How can a small protein hold on to a surface that is partly oily and partly charged? This site on Salmolysin, from Ruminococcus, is mostly helical, with aromatic and aliphatic side chains lying among histidines, arginines and acids. A binder has to cover the nonpolar patches without leaving polar groups buried and unpaired.

The target sequence is: MENADCGYRNEDEHIGRYINHLSKTLRYTTNAMMMKQGEIITGEQCRIIFYIAHRTAHGECVYQRDLEDDFGVKRSSVASILGNLEKSGYIARSVCEEDARIKRITLTEKGLRTSKQMYDNICRLEQYLSNGMTSHEREEFIRLMKLAIENLEKFKEE

The starting design, a 65-residue minibinder with two helices, is: SLTREQIRFIIEFLIDVISGQIEDLEEELERSDDDGSSDEERDQIRRVLAKKQETLAALKAALAQ

The two are predicted to dock like this:
């Protein structure tokens, strides 16, 4: 039988199958980690916490109207999310002395600690991914993944 | 406290997670057209999907600042 087997090679392993399996395993593991971390925090709440953390790290004050303007989130949705975060102790709100309609938003100690814990957990996941690799092997893995991505981008353009 | 770069890393990580969740929900919604799911069940998937898409857009906007 003399047909070209375009999708099959008589080789030990297919790179694409391992990439797909790794991607699914990483997503499953990441989702499990997020569910444990987010017992009190939803994905919507996480976005607001890290928005505040990001702006605060740049030396900026965060106001409730900034969240309404920058996220395109309806005003009633923002108020509900902020209320839940405040009740759970992740943020604090204060009213501007000059204008009571202006509400300043800051992270509490709990909010900062939760952000730090999430960062630490993500770092631990990354370390576990490379467990058993030398530094050189890890660098080569990253390089080869980038090369494969570039090859697929070129295929897509054709 | 976390540095600017650590926070950016977290935001990028969350973008990847939520993008994957969106893909999973889009696949679930596609299957629900054919598997006998009720209109109410499909509408629930759409509501969850819409919220995650909002979250994704907000995280990307935060990263651009």
């Amino acid at each position: 039988m003399e047909n070209a087997d375009c999708g099959y090679r008589n080789e030990d392993e297919h790179i694409g199958r391992y990439i797909n399996h790794l991607s699914k395993t990483l997503r499953y593991t990441t989702n499990a980690m997020m569910m444990k971390q987010g017992e009190i925090i939803t994905g919507e709440q996480c976005r607001i916490i890290f928005y505040i953390a990001h702006r605060t790290a740049h030396g900026e004050c965060v106001y409730q109207r900034d969240l309404e303007d920058d996220f395109g989130v309806k005003r009633s949705s923002v108020a509900s999310i902020l209320g839940n975060l405040e009740k759970s102790g992740y943020i604090a709100r204060s009213v501007c002395e000059e204008d009571a309609r202006i509400k300043r938003i800051t992270l509490t100690e709990k909010g900062l600690r939760t952000s730090k814990q999430m960062y630490d957990n993500i770092c631990r996941l990354e370390q576990y991914l490379s467990n058993g690799m030398t530094s050189h092997e890890r660098e080569e893995f990253i390089r080869l993944m980038k090369l494969a991505i570039e090859n697929l981008e070129k295929f897509k353009e054709e | 406290s976390l540095t600017r770069e650590q926070i950016r890393f977290i935001i990028e990580f969350l973008i990847d997670v939520i993008s994957g969740q969106i893909e999973d929900l889009e696949e679930e919604l596609e299957r629900s057209d054919d598997d006998g799911s009720s209109d109410e069940e499909r509408d629930q998937i759409r509501r969850v999907l819409a919220k995650k898409q909002e979250t994704l857009a907000a995280l990307k906007a935060a990263l651009a600042q």

All structures and binding effects here are predicted by computation, and none is measured. Every edit is made to the binder, and each variant is built on the best design so far and compared with it.

What happens with Ile10 to Leu, Phe13 to Leu and Glu23 to Ser, all in the first helix?

Prediction: The variant scores below the starting design, and its placement on the target is uncertain. Originally, Ile10 sits against the target's Phe50, Tyr119 and Ile122, Phe13 covers Thr30, Met33, Ile122 and Leu125, and Glu23 forms a salt bridge with Arg27. Reshaped packing or the lost charge could be responsible.

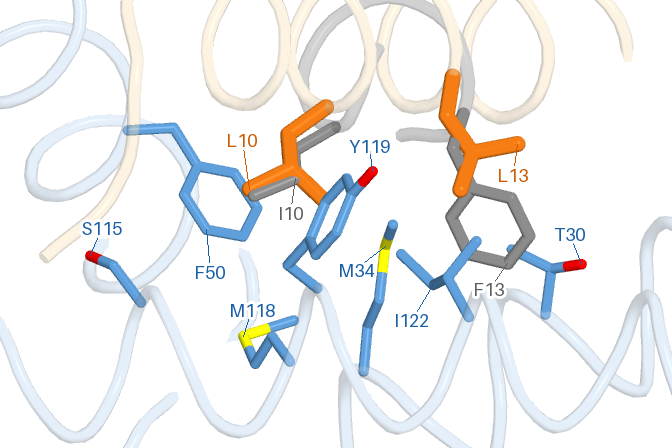
Ile10 to Leu and Phe13 to Leu near the target's Thr30, Phe50, Tyr119 and Ile122, with old side chains gray, new ones orange and target residues blue. These views use one predicted model apiece and draw its polar contacts as dashes; the text counts only contacts that most of the models share.

What about Leu2 to Trp with Phe13 to Tyr?

Prediction: The pair is computed to be unfavorable, with no reliable binding arrangement. Leu2, in the opening loop, rests on the target's Ser115, Lys116 and Tyr119. Tryptophan may be too bulky there, or tyrosine's hydroxyl may suit the largely nonpolar surroundings of position 13 poorly.

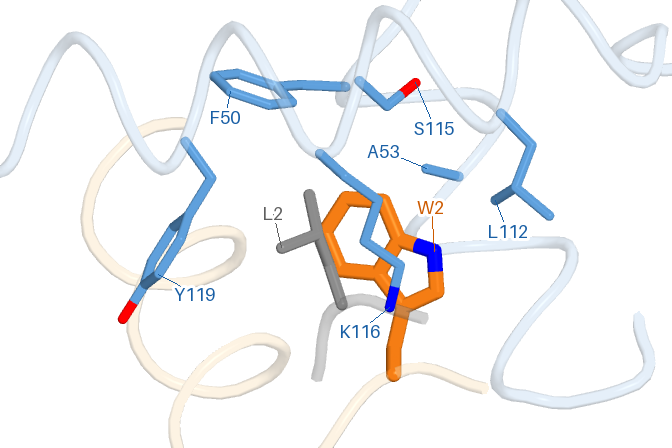
Leu2 to Trp beside the target's Ser115, Lys116 and Tyr119.

How does the design respond to Leu2 to Ile, Gln6 to Asp and Ala61 to Gly?

Prediction: The modelled interface deteriorates, and its geometry becomes doubtful. Leu2 and Gln6 both lean on the target's Tyr119, while Ala61 only grazes Asp70. Isoleucine branches differently, aspartate is short and charged, and glycine tends to loosen helices, so each is a possible cause.

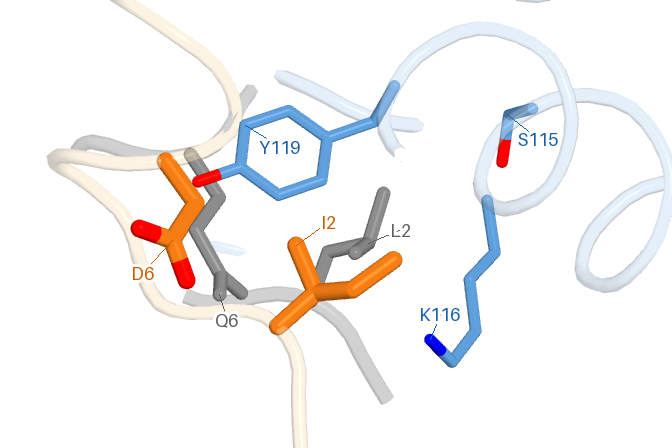
Leu2 to Ile and Gln6 to Asp by the target's Ser115, Lys116 and Tyr119.

What does Phe9 to Met do alone?

Prediction: The variant scores level with the starting design, which is retained. Methionine keeps the contact with the target's Tyr119 but loses Ile122, while the binder's Ile10 gains Met118. A flexible nonpolar chain apparently serves about as well as the ring.

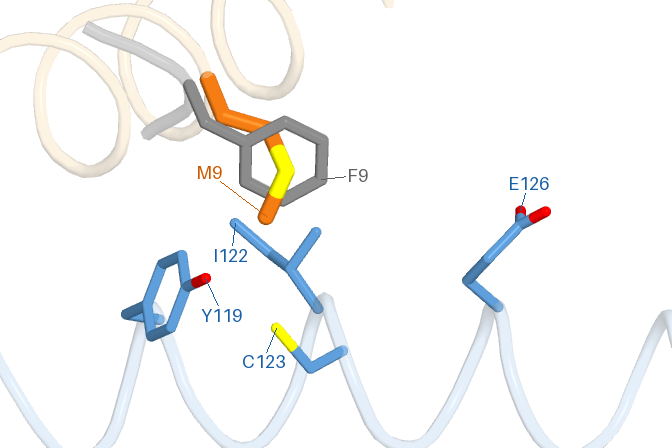
Phe9 to Met near the target's Tyr119 and Ile122.

And Ile11 to Thr?

Prediction: The edit is computed to be neutral and is set aside. Threonine replaces isoleucine's nonpolar contact with the target's His54 by a hydrogen bond. The binder also sits differently, so this is more than a local exchange.

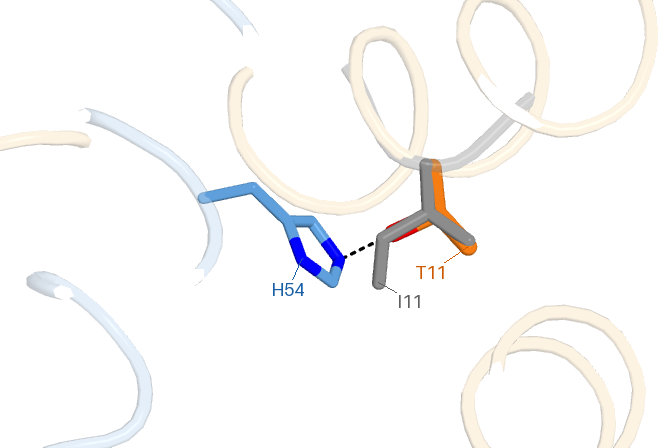
Ile11 to Thr at the target's His54, with the old binder laid onto the new pose.

What follows from Leu2 to Ser?

Prediction: Predicted affinity decreases, and the binder has no dependable position. Small, polar serine probably cannot replace leucine's coverage of the target's Ser115, Lys116 and Tyr119. This isolated edit shows that even a loop residue near the chain's end can matter.

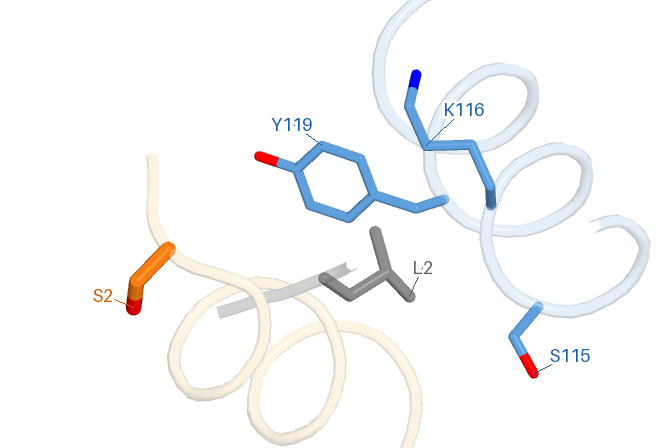
Leu2 to Ser near the target's Ser115, Lys116 and Tyr119, with the variant laid onto the earlier pose.

How do Ile11 to Val and Glu54 to Ala fare together?

Prediction: They score below the starting design, without a trustworthy model of the complex. Valine shortens the side chain that meets the target's His54. Alanine, in the second helix, removes a negative charge near the target's Glu44, which should ease repulsion. The old contacts do not settle why the pair loses.

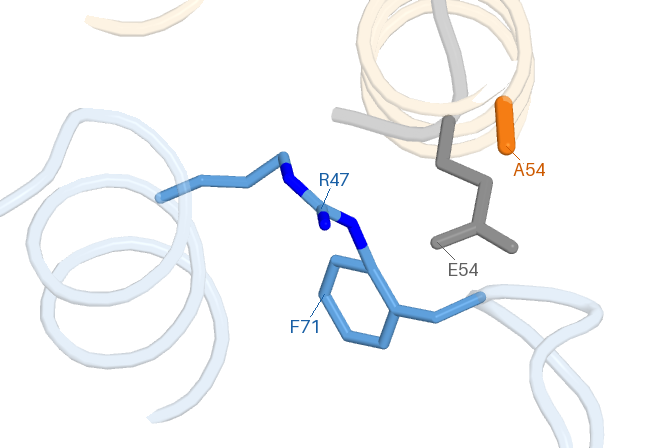
Glu54 to Ala near the target's Arg47 and Phe71.

What comes of Arg4 to Lys, Glu23 to Asp and Ala58 to Leu?

Prediction: The modelled interface holds steady, and the edits are not kept. Lysine still lies against the target's Ala57 and His58 but loses the hydrogen bond to Ala57's backbone. The shorter aspartate gives up the Arg27 salt bridge, while leucine adds the target's Ile48 to its contacts with Arg47 and Phe71. Gains and losses may cancel.

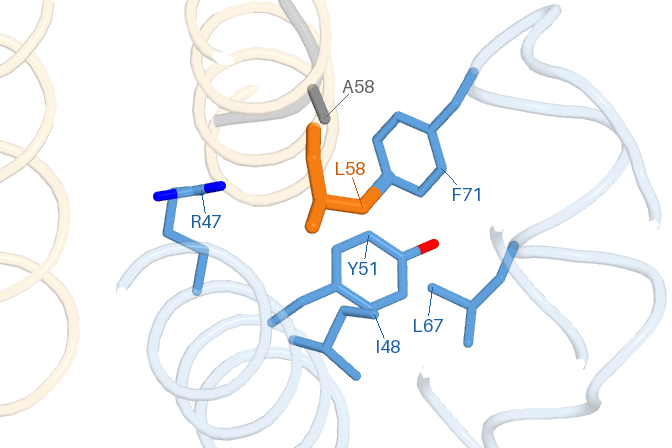
Ala58 to Leu among the target's Arg47, Ile48 and Phe71.

What if Leu2 to Gln is paired with Gln21 to Met?

Prediction: This is computed to be unfavorable, and how the binder sits is unclear. Glutamine puts a polar amide where leucine meets the target's Tyr119, and methionine forfeits Gln21's hydrogen bond to the target's Asn31. Every replacement of Leu2 has accompanied a loss, though only serine is tested alone.

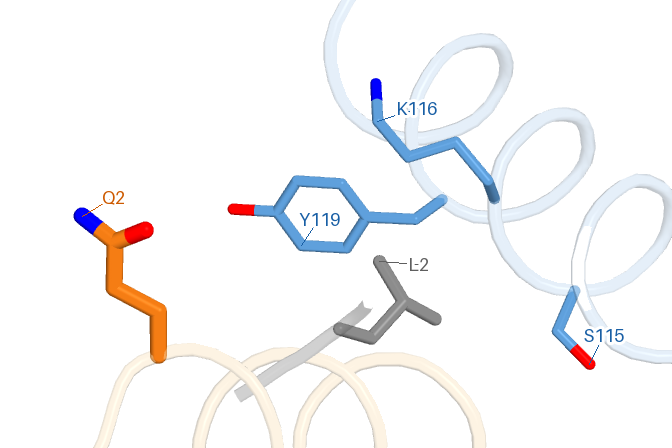
Leu2 to Gln near the target's Ser115, Lys116 and Tyr119, with the variant laid onto the earlier pose.

What is the effect of Ile10 to Val?

Prediction: Predicted affinity increases greatly, and this becomes the best design so far. Valine, one carbon smaller, still meets the target's Phe50, Tyr119 and Ile122. In the second helix, Glu54 is no longer close to the target's Glu44, and Ala58 leaves Arg47. Perhaps the smaller side chain lets the whole binder seat more comfortably, though the contacts alone do not explain so large a gain.

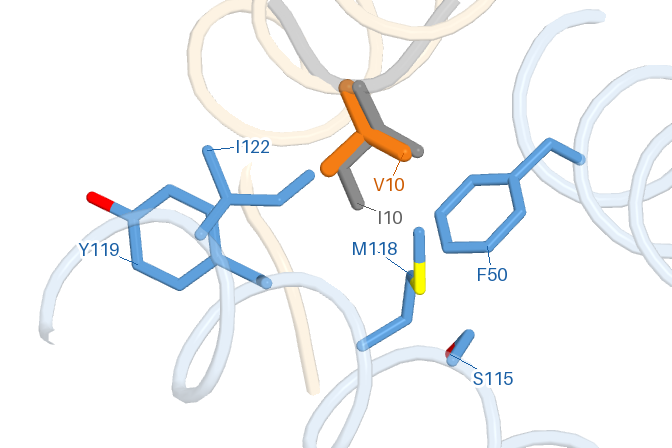
Ile10 to Val among the target's Phe50, Met118, Tyr119 and Ile122.

Where do Arg4 to Val, Arg8 to Asp and Leu59 to Phe lead?

Prediction: The variant scores about the same as the Val10 design, which stays. Val4 touches the target's Ala57 and His58 without arginine's backbone hydrogen bond. Asp8 bonds to the target's His54, where Arg8 had no lasting partner, and Phe59 rests on Arg47 as leucine did.

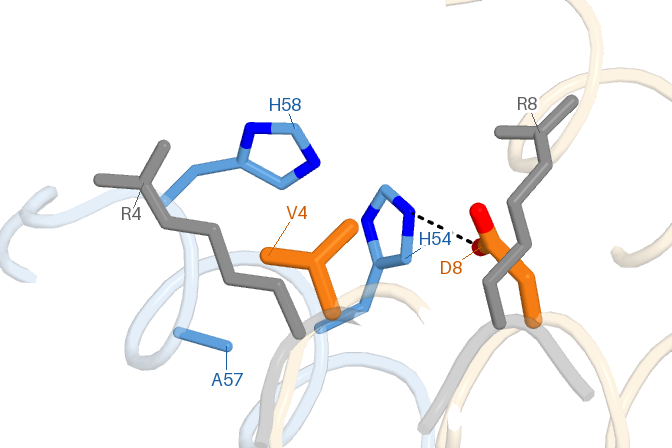
Arg4 to Val and Arg8 to Asp by the target's His54, Ala57 and His58.

What about Val10 to Leu, Ile18 to Val and Gln21 to Val?

Prediction: The modelled interface deteriorates sharply, leaving no credible arrangement. Leucine may crowd the target's Phe50, Tyr119 and Ile122, consistent with valine outperforming isoleucine. But the variant also trims Ile18, which touches the target's Arg47, and removes the amide that bonds to Asn31, so position 10 cannot be singled out.

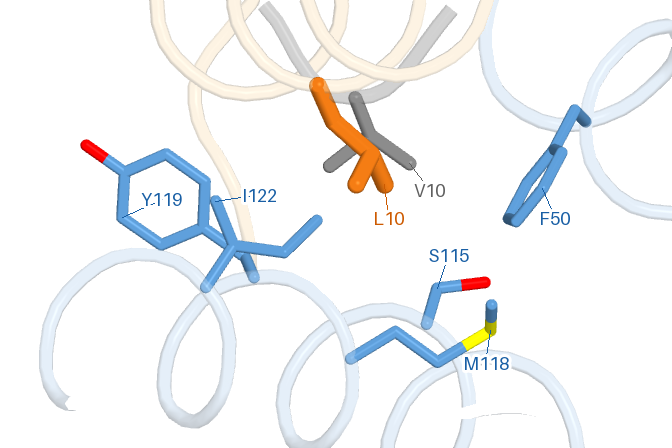
Val10 to Leu among the target's Phe50, Tyr119 and Ile122.

How do Gln6 to Asn, Glu23 to Ser and Leu63 to Phe compare?

Prediction: They score far below the best design so far, and the placement is unreliable. Asparagine has less reach toward the target's Tyr119, serine cannot form the salt bridge with Arg27, and phenylalanine adds bulk where leucine just brushes His54. Their contributions cannot be separated.

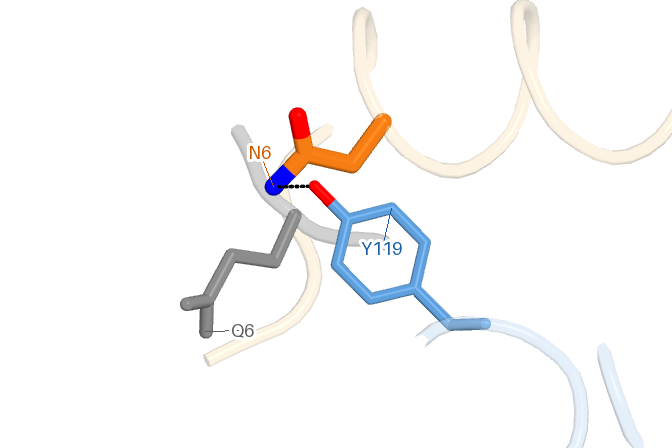
Gln6 to Asn beside the target's Tyr119.

What happens with Val17 to His, Ile45 to Thr and Ala62 to Ile?

Prediction: The combination is computed to be favorable, and all three edits carry forward. Val17 only skims the target, whereas histidine lies against its Thr30 and Asn31 and hydrogen-bonds to the latter. Ile62 keeps the target's Tyr51 and adds His54, and the binder's Gln65 gains a hydrogen bond to Asp70. Position 45 has no stable target contact before or after. Fuller coverage at 17 and 62 is a plausible explanation.

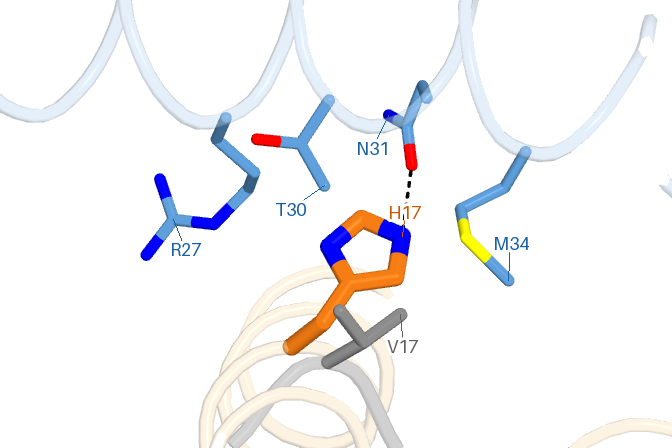
Val17 to His near the target's Thr30, Asn31 and Met34.

What does Ile7 to Val change?

Prediction: Predicted affinity is essentially unchanged, so Ile7 stays. Both side chains contact the target's Ala53 and His54. Elsewhere, the binder's His17 gains Met34 and Ala58 regains Arg47, but Gln21 loses its bond to Asn31 and Glu54 again approaches Glu44. The benefit of trimming isoleucine evidently depends on position.

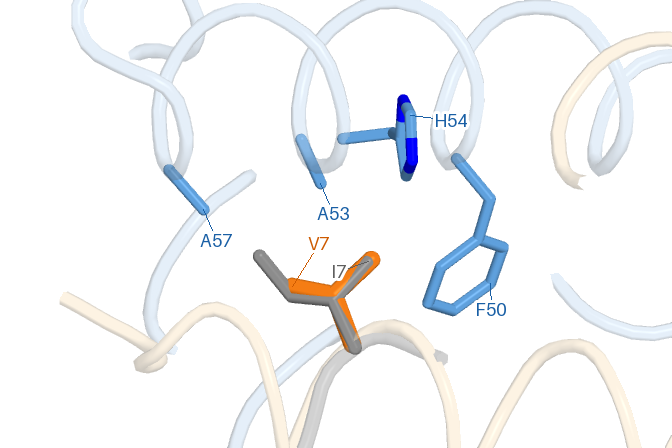
Ile7 to Val beside the target's Ala53 and His54.

And Gln6 to Arg, Phe9 to Met and His17 to Arg?

Prediction: The modelled interface deteriorates, so the edits are dropped. Arg6 and Met9 keep their predecessors' contacts, and Arg17 still bonds to the target's Asn31 while also reaching Met34. However, the binder's Gln21 and Gln65 lose their hydrogen bonds, and Leu14 shifts from the target's Met34 to Met118. Since Met9 alone was neutral earlier, the arginines are likelier suspects, perhaps because the target's Arg27 and Lys116 already bring positive charge to the site.

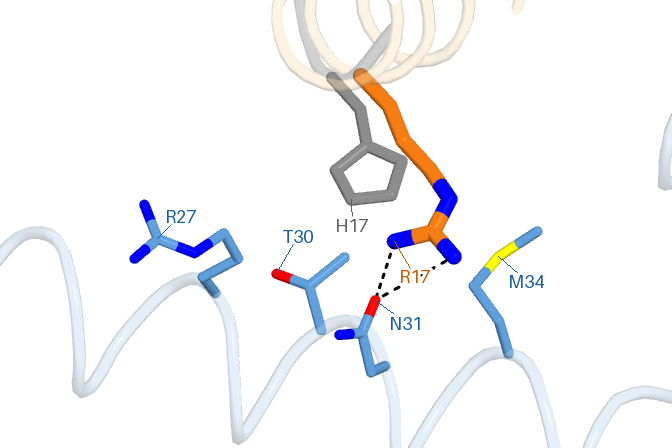
His17 to Arg near the target's Arg27, Thr30, Asn31 and Met34.

What results from Glu54 to Ala with Thr55 to Asp?

Prediction: The variant scores above the best design so far and replaces it. Glu54 and Thr55 only graze the target's Arg47. Asp55 now forms a salt bridge with it and touches Phe71, despite lying near Glu44, while Ala54 lightly brushes Asp70 and Phe71. Contacts along the first helix shift too. Moving the acid by one position probably gives it a better partner, although neither edit is tested alone and Ala54 also appeared in a losing pair.

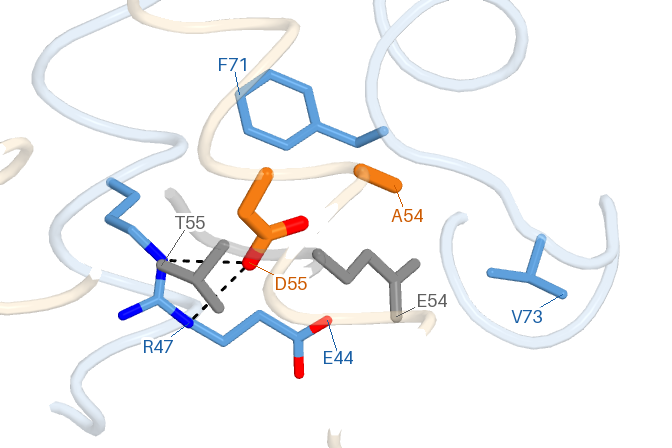
Thr55 to Asp and Glu54 to Ala near the target's Glu44, Arg47 and Phe71.

What does Arg8 to Asp do by itself?

Prediction: The edit is computed to be neutral and is not adopted. Aspartate again hydrogen-bonds to the target's His54, where arginine had no steady partner, and the binder's Glu23 regains its salt bridge with Arg27. Extra polar contacts need not raise predicted affinity, possibly because they replace interactions with water.

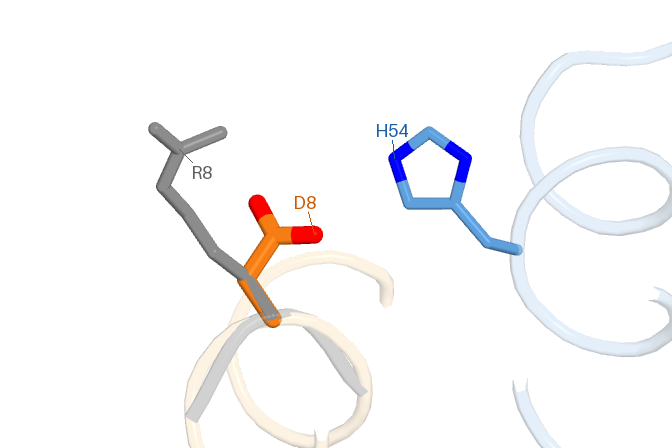
Arg8 to Asp beside the target's His54.

The best design overall carries Val10, His17, Thr45, Ala54, Asp55 and Ile62. It scores far above the start, and its interface is modelled with confidence.

Its sequence is: SLTREQIRFVIEFLIDHISGQIEDLEEELERSDDDGSSDEERDQTRRVLAKKQADLAALKAILAQ

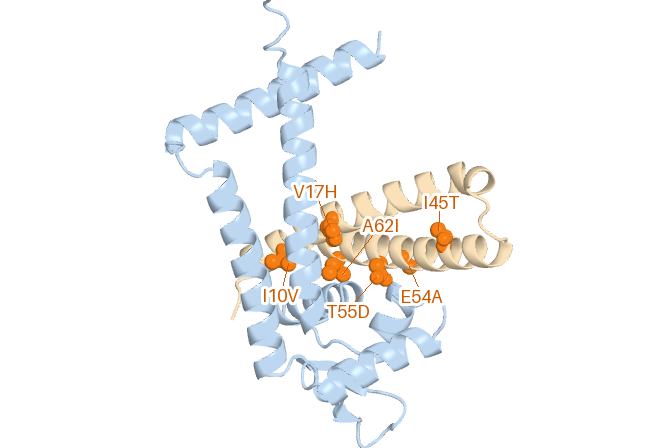
The final complex, with the target pale blue, the binder pale orange and side chains that differ from the start as orange spheres.

So what does this target want? The predictions favor a nonpolar face running from the binder's opening loop along its first helix: leucine at 2 against the target's Lys116 and Tyr119, compact valine at 10 against Phe50, Tyr119 and Ile122, phenylalanine at 13 over Met33 and Ile122, and leucine at 14 beside Phe50. Valine at 10 is the clearest single gain, while binder position 7 tolerates valine and position 9 methionine.

Around that face, with evidence only from combined edits, they favor histidine at 17, which ends up against the target's Met34, isoleucine at 62 against Tyr51 and His54, and alanine at 54 beside an aspartate at 55 that pairs with Arg47. The binder's Asp24 and Lys51 supply further salt bridges, to the target's Arg27 and Glu44.

The predictions argue against a small polar residue at 2 or more bulk at 10. Less firmly, they discourage replacing Gln6, Phe13 or Gln21, and they give no reason to add hydrogen bonds to the target's His54 for their own sake.